# Designing a minibinder for a Janthinobacterium HPt domain-containing protein

Target sequence: MPAYRHIDPAVLFQATGHDLEMFRTLSQTYLDTSPAMFAHVEQAVRGGVAQAIVHSCHTLRGTVALLGASALVARLAELEHLVRHHGMAAAGWLDETAALVDAVALEVRRSMLDYTGAQA

Starting binder: MVAAFRAIVTMAIGALETMPEAAGPVVRELRRYGRRHGHHFRHHYHGDGDDVDDVIDDLRDFLRDAQRNPDEEDLRELKRAMRRLHARVRALL

Predicted structure:
Amino acid sequence: MPAYRHIDPAVLFQATGHDLEMFRTLSQTYLDTSPAMFAHVEQAVRGGVAQAIVHSCHTLRGTVALLGASALVARLAELEHLVRHHGMAAAGWLDETAALVDAVALEVRRSMLDYTGAQA
Amino acid sequence: MVAAFRAIVTMAIGALETMPEAAGPVVRELRRYGRRHGHHFRHHYHGDGDDVDDVIDDLRDFLRDAQRNPDEEDLRELKRAMRRLHARVRALL
């Protein structure tokens, strides 16, 4: 049985008190909204506005923490920290983080099938 | 219990800030959770405004307070706020 590489769906499932419908709803809401959340991060980074970067990263970080997406959490926290102290994002950060966001979304879709498909 | 409520509110805030038209399901989950567990959460509704920003502020205040102790008065206010939030989300359609 392959482990999840980019998320830990047990984190969200345990947080819901093992409520499959709540787990499904929160997972689906993440899938529906995360492209817009990351687009806000992209716009803020390209615009170079430190407060917008910190806010958009903080919003996305809070939601991916629910998924147990530790690497993505760390990546967003790293950008927030760098921007707070130096006012700039590292070159290549958007491309690398976009790939991680995509990988997280694929695993969230798989977790919904794994958790709810076995019950149905 | 507090973990579930925090998860729902965190997701609702994220959705409302970025794509409010997709927030309906998580807002309905928040209302369902409030009906079942309302006596466990406390919150003061600070605004009489109806816009999305006011609701986000109240949800953030509620998340902060939910780490402490809820009371029934705050929960009635949260239920009203959740109904207004649901109506506002549908109107943004």

All structures and effects on binding described here are computed estimates, not measurements.

## 1. M11I, E17D, R60V

What happens when the starting binder takes M11I and E17D in helix 1 and R60V in helix 3? The mutant comes out behind in the prediction. Ile11 gains target Leu66 but misses Tyr30 and Thr63, which methionine reaches. The shorter Asp17 loses hydrogen bonds to target His55 and Thr59, while position 60 has little contact to lose. Reduced reach may be the cost.

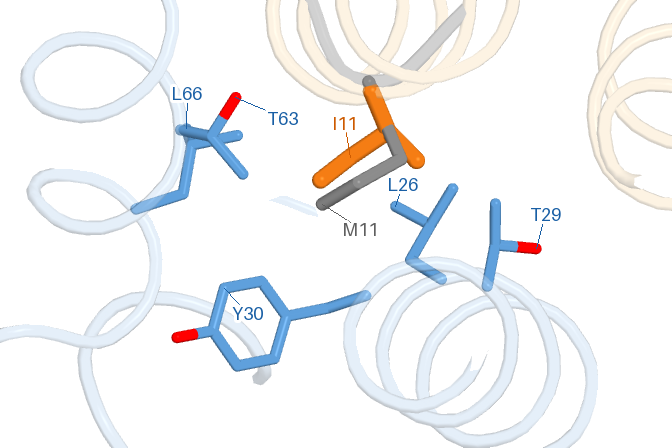
M11I (old side chain gray, new orange) with target Leu26, Thr29, Tyr30, Thr63 and Leu66 in blue. These views use one predicted model apiece and draw its polar contacts as dashes; a bond that most other predictions lack is treated as absent in the text.

## 2. A7F, E17W, R60T

How does the starting binder respond to A7F, E17W and R60T? They are predicted to be severely damaging, and no reliable binding arrangement emerges. Aromatic rings may not fit where Ala7 meets target Leu66 and Glu17 bonds to target His55 and Thr59, though the effects cannot be separated.

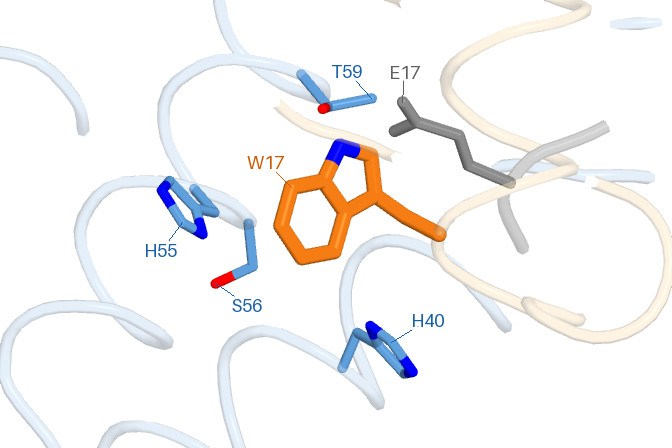
E17W with target His40, His55, Ser56 and Thr59.

## 3. R60Q

Does R60Q matter on its own? It is predicted to be tolerated, without gain. Binder Arg60 only grazes target His55, and glutamine finds no lasting partner, so the charge seems dispensable.

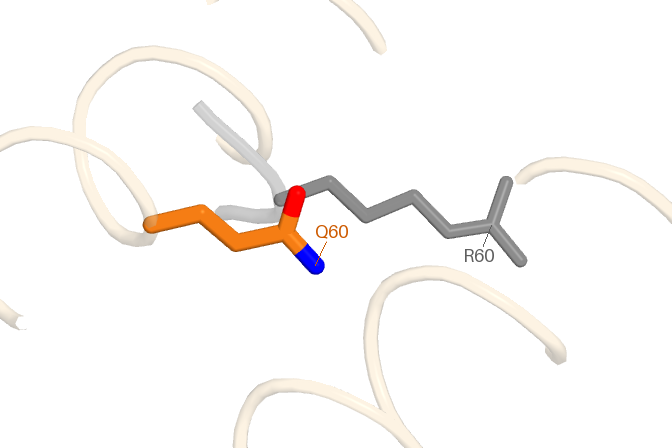
R60Q, with the old binder overlaid on the new pose.

## 4. M19Q, E29Y, Y33L

What about M19Q in a loop, with E29Y and Y33L in helix 2? The prediction puts this mutant far behind the start. Tyr29 hydrogen-bonds to target Glu21 and touches Thr25, but binder positions 29 and 33 both let go of target Met22. Gln19 also loses methionine's packing against target Thr33. The lost nonpolar contact may outweigh the new bond.

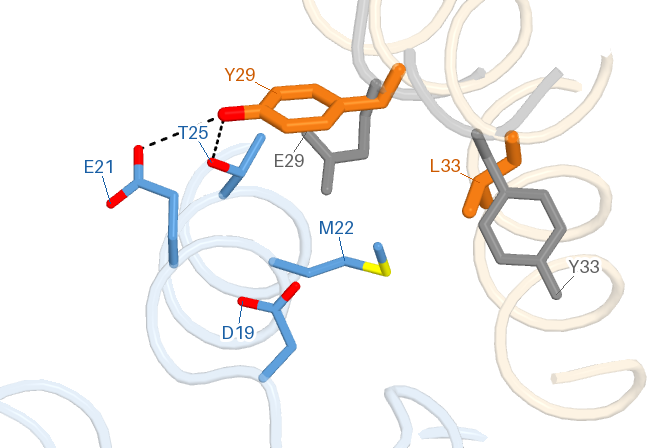
E29Y and Y33L with target Asp19, Glu21, Met22 and Thr25.

## 5. A4Q, I8W, T18L

How does helix 1 take the enlargements A4Q, I8W and T18L? They are predicted to be highly damaging, leaving no dependable pose. Binder Ala4 sits close enough to target Ala15 for a backbone hydrogen bond, Ile8 rests against target Met22 and Leu26, and Thr18 meets target Ala36, Met37 and His40. Crowding somewhere along this face is plausible.

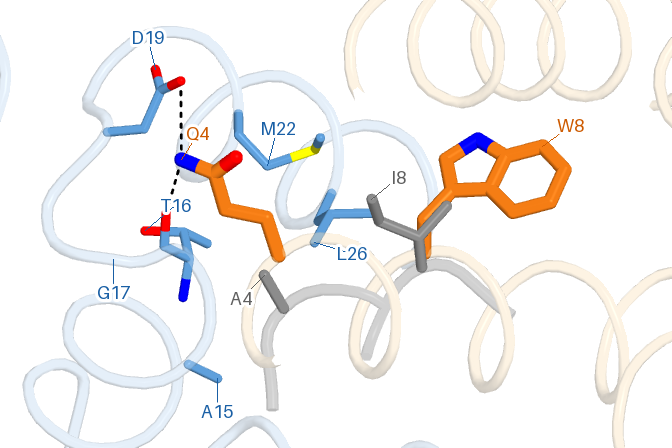
A4Q and I8W with target Ala15, Thr16, Met22 and Leu26.

## 6. R60M

Does the nonpolar replacement R60M make a difference? The mutant comes out level in the prediction, so the starting binder remains the current lead. Methionine gives up arginine's faint contact with target His55, apparently at no cost.

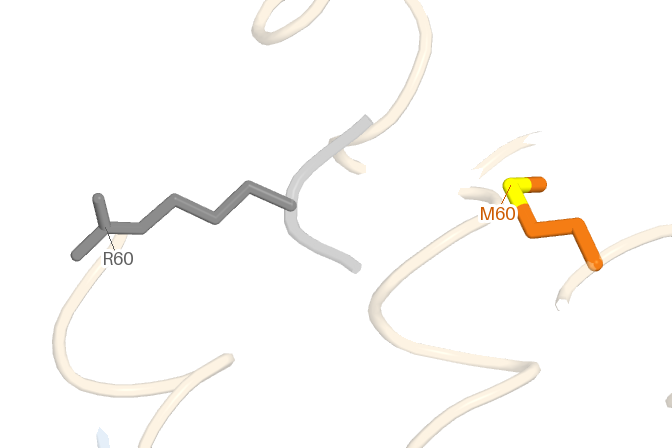
R60M, with the old binder overlaid on the new pose.

## 7. P25H

What does P25H do in helix 2? It is predicted to be advantageous and gives the new current lead. Binder Pro25 brushes target Thr25, whereas His25 has no stable target contact.

The binder shifts, however: its Met11 gains target Leu66, its Thr18 gains target Thr33, and its Lys79 forms a salt bridge with target Asp19. Binder Thr10, Thr18 and Met19 give up some other packing. Proline constrains the backbone, so removing it may let the helices settle differently.

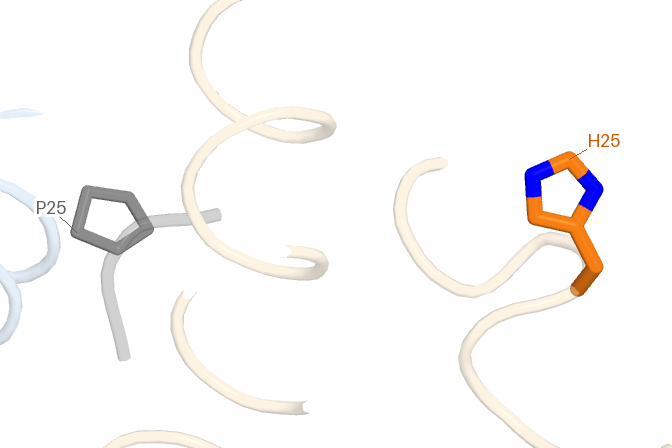
P25H, with the old binder overlaid on the new pose.

## 8. A4S

With His25 in place, what does A4S bring? It is predicted to be tolerated, but is not kept. Serine preserves the backbone hydrogen bond to target Ala15 and adds another from its hydroxyl, while losing contact with target Thr16. The trade looks even.

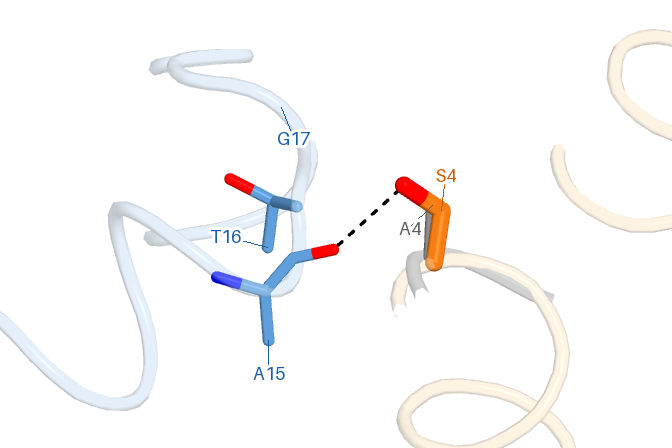
A4S with target Ala15, Thr16 and Gly17.

## 9. A4G, M82Y, L93G

How do A4G, M82Y and L93G fare together? The mutant falls far behind in the prediction, with no trustworthy placement. Glycine removes side chains that touch target Thr16 and Asp32, and can loosen a helix. In helix 4, tyrosine may fit poorly where flexible Met82 lies against target Met22, Leu26 and Thr29. Any of these could contribute.

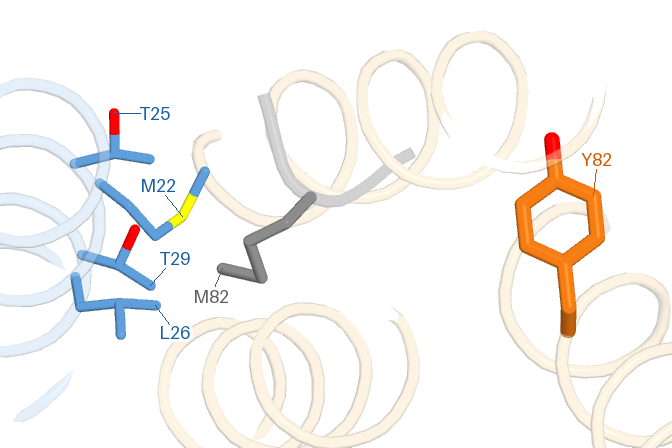
M82Y, overlaid on the earlier pose, with target Met22, Thr25, Leu26 and Thr29.

## 10. A7L

What follows from A7L in helix 1? It is predicted to be strongly damaging. Alanine only skims target Ala15, Leu26 and Leu66. Leucine settles against Leu66, while binder Thr18 loses target Thr33. These contacts hardly explain so large a drop, but limited room would fit both this result and the mutant containing A7F.

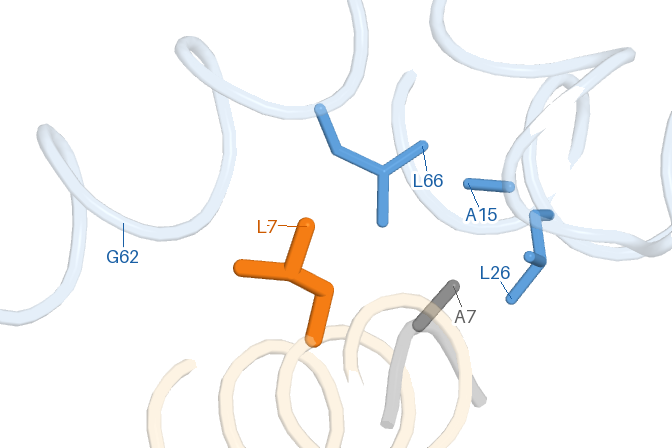
A7L with target Ala15, Leu26, Gly62 and Leu66.

## 11. R90E

What if R90E reverses a charge in helix 4? This mutant comes out far behind in the prediction. Binder Arg90 forms a salt bridge with target Asp32, which glutamate cannot make and may turn into repulsion. The binder moves, gaining packing through its Met19 and Val26 but losing the contacts that arrived with P25H.

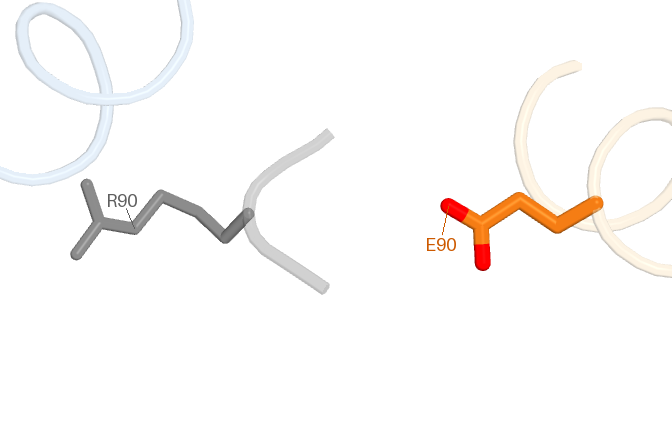
R90E, with the old binder overlaid on the new pose.

## 12. V89I

Does the extra carbon of V89I register in helix 4? The prediction is essentially unchanged, and valine stays. Both side chains rest on target Thr33. Binder Thr18 loses its contact with that residue, suggesting that this loss alone need not be costly.

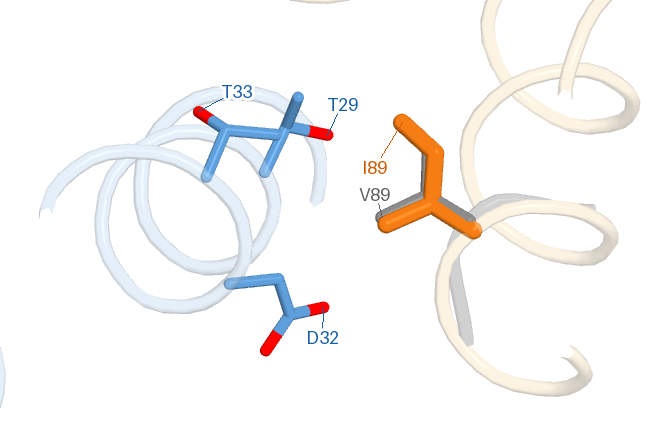
V89I with target Thr29, Asp32 and Thr33.

## 13. L93F

And L93F, at the binder's last residue? It is predicted to be very damaging. Both side chains touch target Asp32, but binder Met82 loses target Met22, and binder Thr18 loses target Thr33. A rigid ring may disturb how helix 4 sits, though the local contacts give no clear reason.

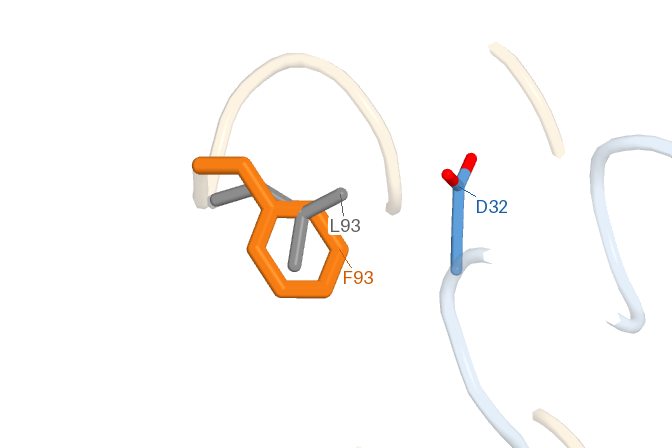
L93F with target Asp32.

## 14. T18L

How does T18L behave alone? It comes out about even in the prediction and is not carried forward. Leucine keeps target Thr33 and Ala36 but loses Met37, while binder His86 gains a hydrogen bond to target Asp32. This points toward A4Q or I8W as the trouble in mutant 5, although that mutant still had Pro25.

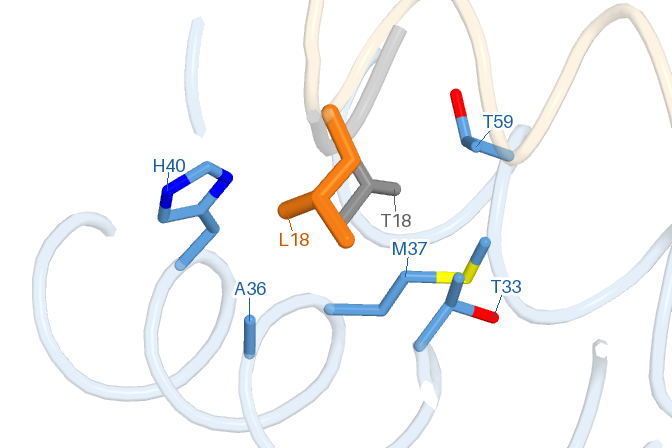
T18L with target Thr33, Ala36, Met37, His40 and Thr59.

## 15. T18V, H86Q, L93Q

What comes of combining T18V, H86Q and L93Q? The mutant comes out ahead in the prediction and becomes the current lead. Valine, shaped like threonine but nonpolar, keeps target Thr33, Ala36 and Met37 and adds His40. Binder Gln86 in helix 4 and Gln93 retain their predecessors' packing and hydrogen-bond to target Asp32, at its side chain and backbone respectively.

Elsewhere, binder Arg83 gains packing against target Glu21, and binder Glu17 loses its hydrogen bond to target Thr59. No single replacement can take the credit.

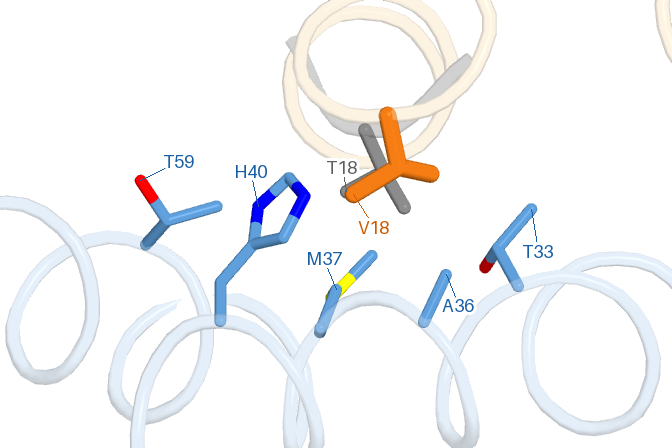
T18V with target Thr33, Ala36, Met37, His40 and Thr59.

## 16. H25P

What happens if H25P now restores the proline? The reversal is predicted to be heavily damaging, so histidine stays. Proline again grazes target Thr25, and the pose shifts. Although some early contacts return, binder Met11 loses target Leu66, binder Val18 loses target Thr33, and binder Glu29 approaches the like-charged target Glu21. This supports an indirect role for position 25.

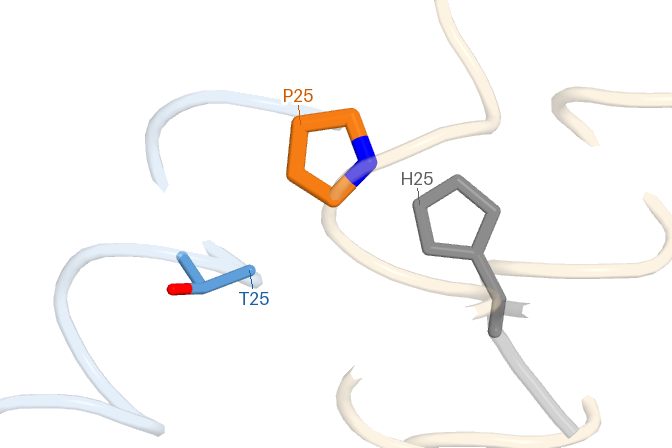
H25P with target Thr25, the old binder overlaid on the new pose.

## What the target wants

The best design carries T18V, P25H, H86Q and L93Q, and comes out far ahead of the start, with a confidently predicted interface.

Final binder: MVAAFRAIVTMAIGALEVMPEAAGHVVRELRRYGRRHGHHFRHHYHGDGDDVDDVIDDLRDFLRDAQRNPDEEDLRELKRAMRRLQARVRALQ

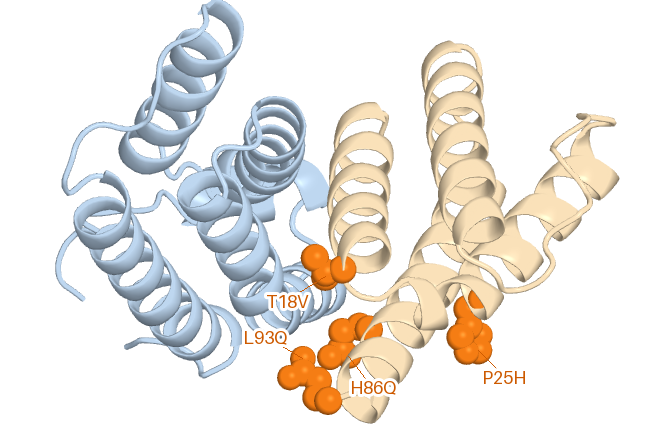
The final complex, with the target pale blue, the binder pale orange and the changed side chains as orange spheres.

The predictions favor a nonpolar center, with binder Ile8, Met11 and Met82 covering the target patch around Met22, Leu26 and Thr29. On either side, binder Thr10 meets target Gly62 and Leu66, and compact Val18 meets target Ala36 and Met37. Small side chains appear to suit binder positions 4 and 7.

Around that center, they favor matched polar partners: binder Glu17 for target His55, Lys79 and Arg83 for the target's acidic Asp19 and Glu21, and Gln86, Arg90 and Gln93 for target Asp32. Binder position 60 accepts glutamine or methionine, and 89 accepts isoleucine.

They disfavor bulk at binder position 7, negative charge at 90, phenylalanine at 93 and proline at 25, a position that matters despite having almost no contact with the target.